User: The target is an HTH hxlR-type domain-containing protein from Agromyces: MLDERRARLHDLGHIDEAECRRFQSTVEFAGRKWNAAILLAGVRGARRFSEYRGAVTGISDRLLAARLKELEDEGILERHVRATTPVTITYTPSAAGLQLIELLQPLVEWSHARGATPEHEAG

The starting design is a 65-residue minibinder: NDDNISAEELDEDLRFIVDAIKGNKEQLKKFYSEVQELLEEVKDPDEKKVLKKYLKIIKKEIEQN

Folding the sequences together gives this model.
Amino acid sequence: MLDERRARLHDLGHIDEAECRRFQSTVEFAGRKWNAAILLAGVRGARRFSEYRGAVTGISDRLLAARLKELEDEGILERHVRATTPVTITYTPSAAGLQLIELLQPLVEWSHARGATPEHEAG
Amino acid sequence: NDDNISAEELDEDLRFIVDAIKGNKEQLKKFYSEVQELLEEVKDPDEKKVLKKYLKIIKKEIEQN
């Protein structure tokens, strides 16, 4: 009786370790502090470093620079350097970045429905 | 249009990019080339000064690492 139940649960719980690690890495990247806020700022129109700084309150310049680099390296934001007058350096969401934000929004709503409050811990 | 980024904001942008890739020779060399190309096209004298400043800074970073 119990041995049959264990056998069924053992089979159901057997997943590819590589798939598990990819899932874990994806969730950890998407959930890293500031990444979603920075991406959302870009979706809402931030382009230059100073615009991201203004939109993502509380982040240090050093951390913002590191996160913009990380999001660029992951293909979530694209950096564009234009020899306009004046010169502009911008970070825009990629197609993958837009997709990621669309996937994150229901997750945030699910979290809010559970009673989680997103702010007021620091002020 | 006078809300365009000043040479001071370009300086900030370049500083933050270089700080983010410090210690990575490949990325520093790639960015050096990008700034060189940008300098060839830019006409504003104050922005040219900033780009030249950053070419020296990036070169120094490459040589130290």

How does it sit?

Advisor: All structures and outcomes here are computed predictions; nothing is measured. On binder helix 1, E12 and D13 form salt bridges with target R53 and R48, F16 lies against target F49, D61 and A65, and I17 meets target R79 and I89. On helix 2, E34 pairs with target R79, while L38 covers target V81, A83 and V87. From helix 3, E47 hydrogen-bonds to the backbone of target V87.

User: In the first trial, which way does N4S+E12D+D13N+E47V push binding?

Advisor: Sharply downward, in the prediction, with no reliable pose. Binder N4 has no steady contact, but the other substitutions shorten E12, neutralize D13 and remove E47's hydrogen-bonding group. Any of these could contribute. The starting design remains the reference, our best so far.

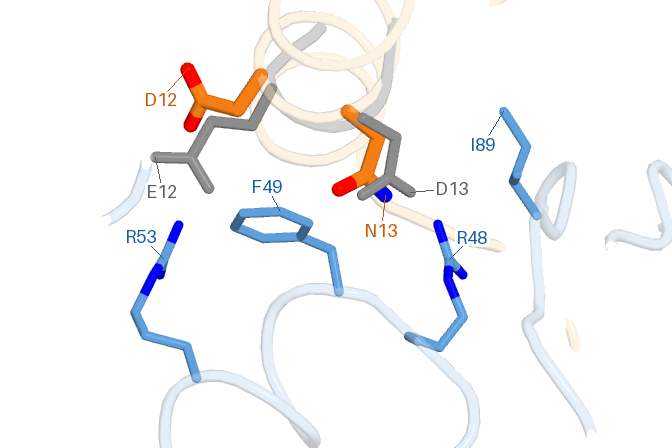
D13N+E12D overlaid on the earlier pose near target R48, F49, R53 and I89, with old side chains gray, new ones orange and target residues blue. The close-ups each come from a single predicted structure, whose polar contacts are dashed; the description keeps to bonds found in a majority of the models.

User: If we make I17Y in helix 1, do we lose affinity?

Advisor: No, predicted affinity rises. Tyrosine keeps the packing against target R79, adds a hydrogen bond to it, and trades target I89 for K69. A ring tipped with a hydroxyl plausibly suits these long, basic side chains. Elsewhere, binder E9 gains contact with target R48, and binder F31 loses its packing. This becomes the reference.

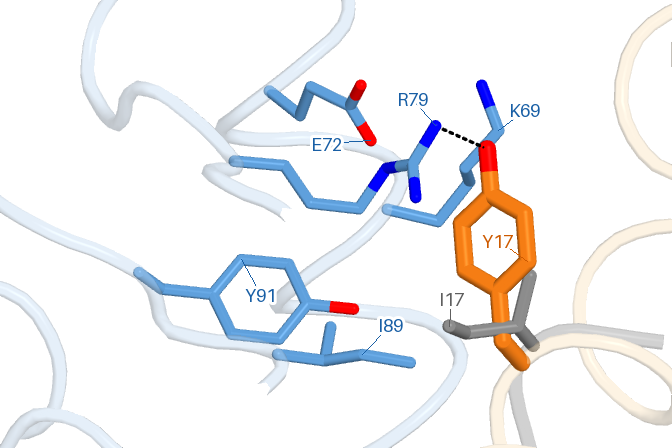
I17Y with target K69, E72, R79, I89 and Y91.

User: Does L10F+L38A+E41G+E47Y reduce affinity?

Advisor: Yes, predicted affinity drops greatly, and no dependable pose emerges. The original residues, spread over all three helices, hold the target's V81 to V87 stretch. Enlarging two and shrinking two probably spoils that fit, though their effects cannot be separated.

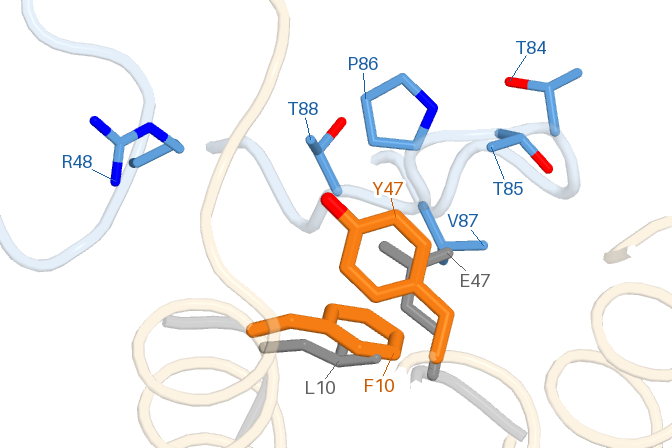
E47Y+L10F with target R48 and T84 through T88.

User: What would you expect from F16K in helix 1?

Advisor: Expect much weaker binding. Lysine still touches target F49 and gains a salt bridge with D61, but leaves A65, while binder E9 loses its packing against target R48 and hydrogen bond to S50. The new charge pair apparently cannot replace a ring's broad surface.

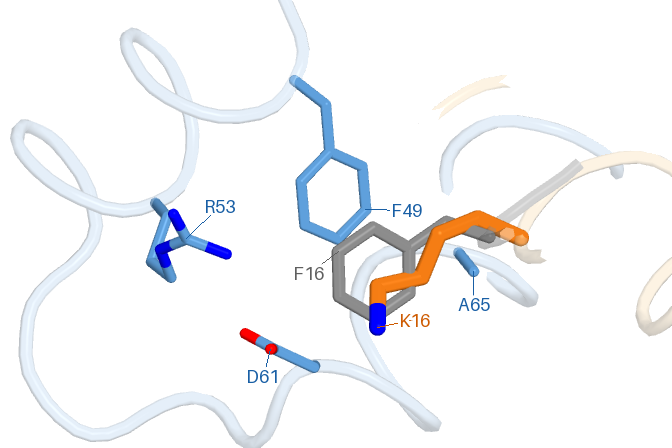
F16K with target F49, R53, D61 and A65.

User: In which direction does F16K+Y17Q push binding?

Advisor: Far downward, as modelled, leaving the binder's placement uncertain. Both neighboring rings are gone, one facing target F49 and the other target K69 and R79. F16K is already damaging alone, so glutamine's share is unknown.

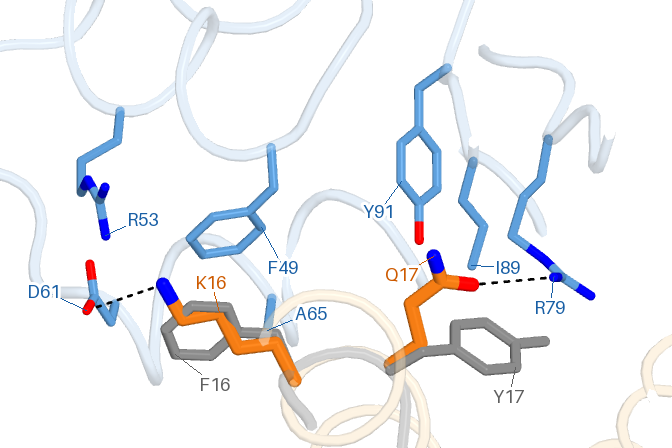
F16K+Y17Q with target F49, D61, A65, R79 and I89.

User: Do we lose affinity with E34D in helix 2?

Advisor: Yes, the predicted loss is large, with no trustworthy pose. Glutamate pairs with target R79 and rests against V81. Aspartate keeps the charge but is one carbon shorter, which suggests that reach matters here.

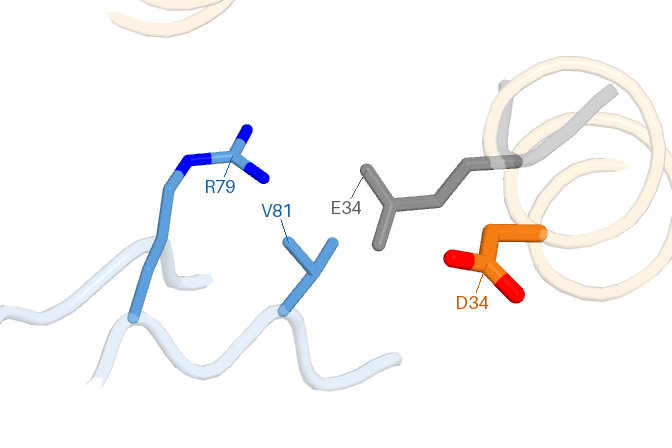
E34D with target R79 and V81.

User: Does E9K+F16D, both in helix 1, reduce affinity?

Advisor: Yes, it reduces computed affinity. Binder E9 pairs with target R48 and hydrogen-bonds to S50, whereas lysine puts a like charge beside that arginine. Binder D16 gives up the ring's packing for a salt bridge with target R53, which binder E12 loses. The pose shifts, bringing binder A20 against target F49 and D61. Repulsion and lost packing may both contribute.

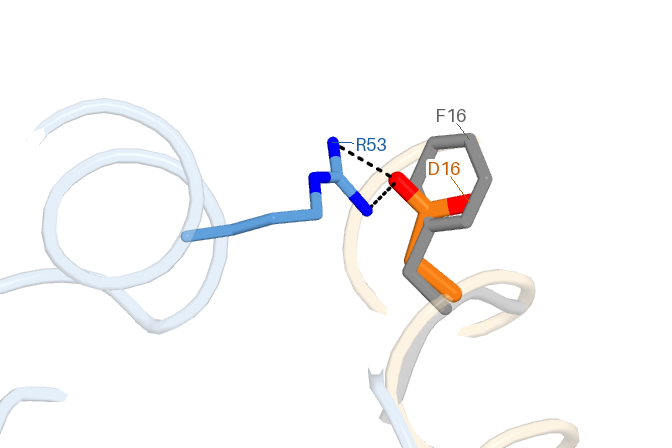
F16D with target R53, the earlier binder overlaid on the variant's pose.

User: What should I expect from I5Q+A20Q in helix 1?

Advisor: Expect roughly unchanged binding. Binder position 5 has no steady contact either way. Q20 keeps alanine's contacts with target A65 and K69 and adds A66. Elsewhere, binder Q27 gains a hydrogen bond to target K69, but binder E12 nears the like-charged target D61, so gains and costs may cancel. The I17Y design remains the reference.

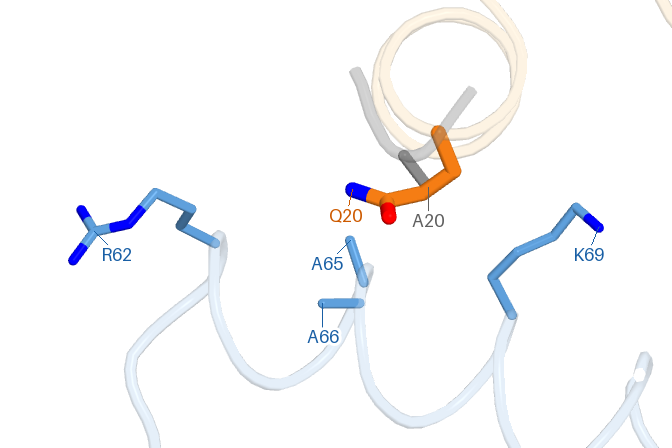
A20Q with target R62, A65, A66 and K69.

User: Which way does D2I+I5V+A20Q+E47I move binding?

Advisor: Steeply downward, by prediction. Isoleucine loses binder E47's hold on target P86 and V87, including the backbone hydrogen bond, and binder E41 and V42 also let go of that loop. Binder positions 2 and 5 make no steady contact, and A20Q is tolerated in the previous trial, so E47I is the likeliest cause, though it is not isolated.

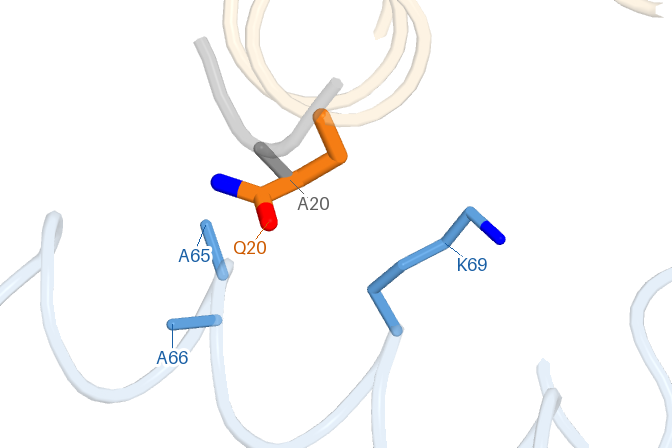
A20Q with target A65, A66 and K69.

User: If we make E34V+E47K, does affinity fall?

Advisor: Yes, predicted affinity falls a long way, and the pose is unresolved. Valine cannot form binder E34's salt bridge with target R79, and lysine reverses the charge beside target V87. Either could undermine the interface.

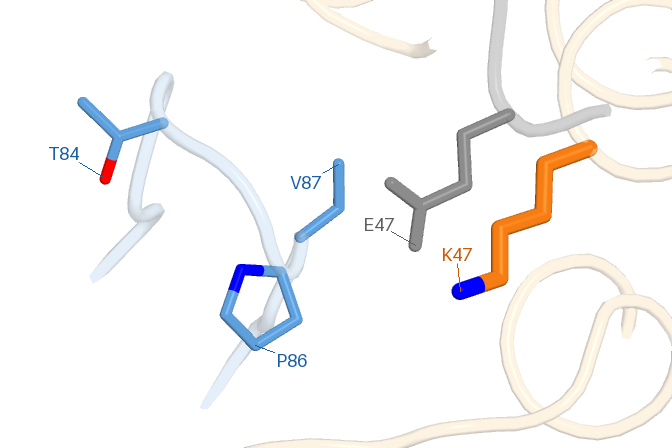
E47K with target T84, P86 and V87.

User: Does F16H+A20V lower affinity?

Advisor: No, it raises predicted affinity. Histidine preserves the ring contacts with target F49, D61 and A65, and its polarity may suit the acidic D61. Valine adds target A66 to alanine's contacts, perhaps filling the space more snugly. The gain belongs to the pair, despite binder E12 approaching target D61, and both enter the reference.

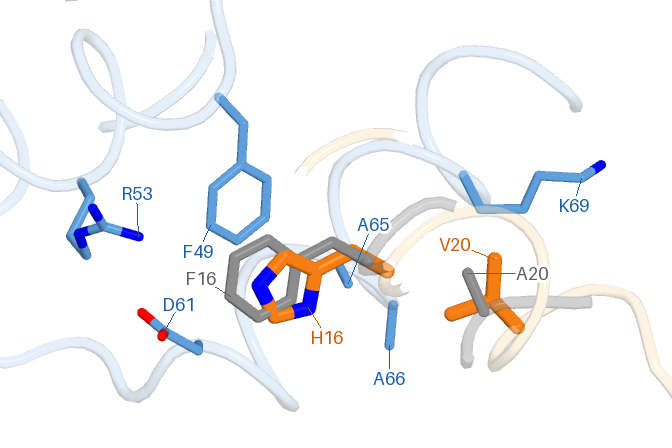
F16H+A20V with target F49, D61, A65, A66 and K69.

User: What would you expect with L10I+V20Q in helix 1?

Advisor: Expect far weaker binding. Binder I10 keeps target V87 but loses leucine's contact with I89. Binder Q20 touches the same residues as valine. Since glutamine earlier looks comparable to alanine, the cost may come from surrendering valine's fit, reshaping position 10, or both.

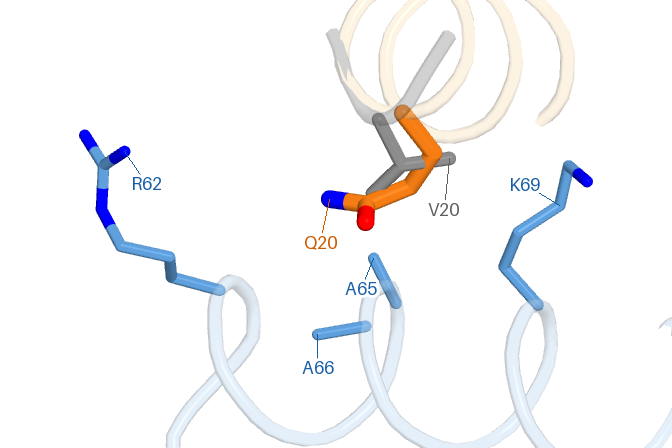
V20Q with target R62, A65, A66 and K69.

User: Where does D2N+E9K push binding?

Advisor: Nowhere much; predicted binding stays put, as does the reference. Binder position 2, in a loop, has no steady contact. K9 only grazes target R48 and S50, so glutamate's salt bridge and hydrogen bond seem dispensable here. That hints that F16D drives the earlier E9K+F16D loss.

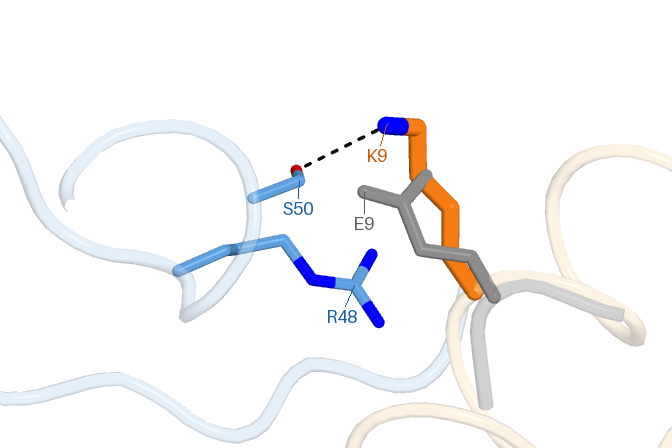
E9K with target R48 and S50.

User: Do we lose affinity by making I5Q+F31R+E34Y+L38Y?

Advisor: Yes, modelled affinity falls heavily, and the binder docks differently. On helix 2, R31 and Y34 meet target V87, and Y38 moves to target T85 and P86, while binder Q5 reaches target R48. Losing E34's salt bridge and L38's compact packing may explain the rearrangement.

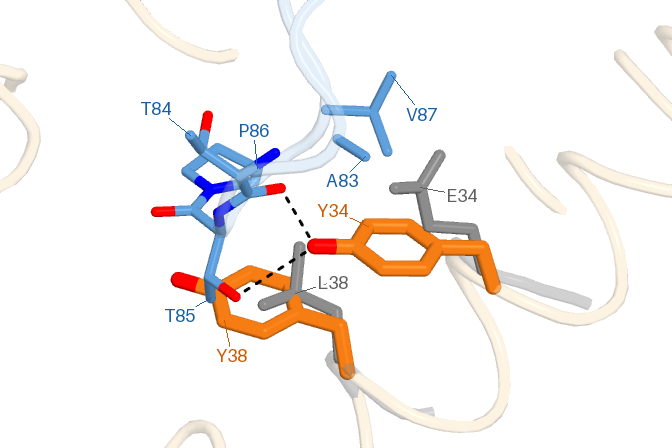
L38Y+E34Y with target A83 through V87, the earlier binder overlaid on the variant's pose.

User: Does L14I+E37Q reduce affinity?

Advisor: No, predicted affinity improves, making this the reference. On helix 1, I14 only brushes target I89, where leucine packs against it. Position 37 on helix 2 has no steady contact before or after. The contacts do not explain this gain.

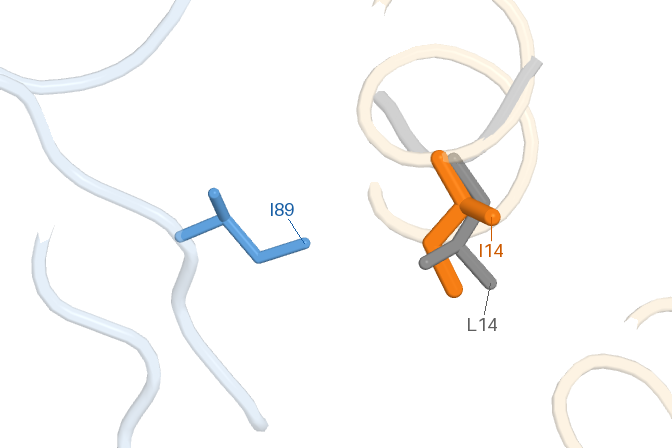
L14I with target I89.

User: What would you expect from D3Y+S6D+D11F+Y54W?

Advisor: Expect stronger binding, probably, and all four carry forward. Only binder position 6, on helix 1, touches the target, meeting P86 as either residue. Binder L38 gains target R82, while binder L10 loses target I89. Binder E12 leaves both its salt bridge with target R53 and its like-charge neighbor D61. The benefit may be indirect, and no single substitution can claim it.

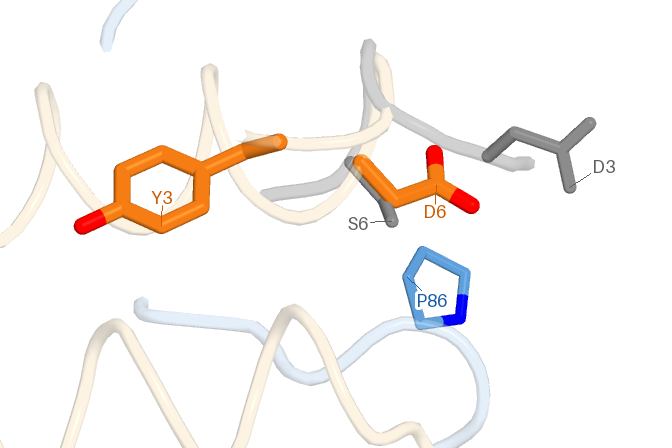
S6D+D3Y with target P86.

User: Which design is best overall?

Advisor: The one carrying D3Y+S6D+D11F+L14I+F16H+I17Y+A20V+E37Q+Y54W, with a confidently modelled interface and far better predicted binding than the start: NDYNIDAEELFEDIRHYVDVIKGNKEQLKKFYSEVQQLLEEVKDPDEKKVLKKWLKIIKKEIEQN

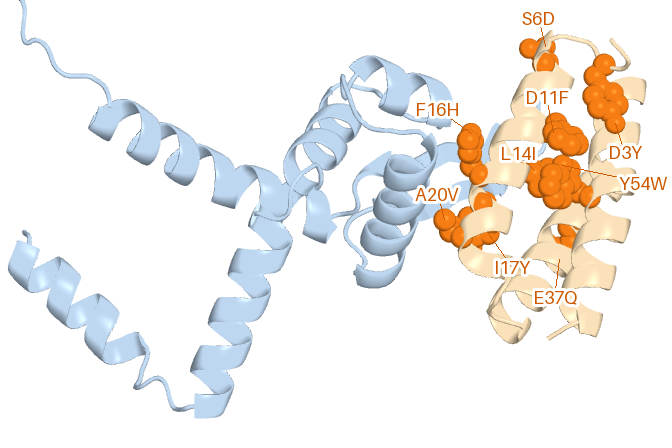
The final complex, with the target pale blue, the binder pale orange and side chains that differ from the start as orange spheres.

User: What does this target want from a binder?

Advisor: Along binder helix 1, the predictions favor a ring at 16 against target F49 and D61, and tyrosine at 17 to pack against target K69 and hydrogen-bond to R79. Histidine at 16 does well together with valine at 20, which faces target A65, A66 and K69. On helix 2, they favor glutamate at 34, long enough to reach target R79.

With less certainty, because the evidence comes from combined substitutions, they favor keeping binder D13 beside target R48, binder L10 and L38 around the target's V87 loop, and binder E47 bonded to that loop's backbone.

They argue against lysine or aspartate at binder position 16, shortening E34, and replacing several loop-binding residues at once. A new salt bridge at the expense of ring packing is predicted to be a poor trade on this surface.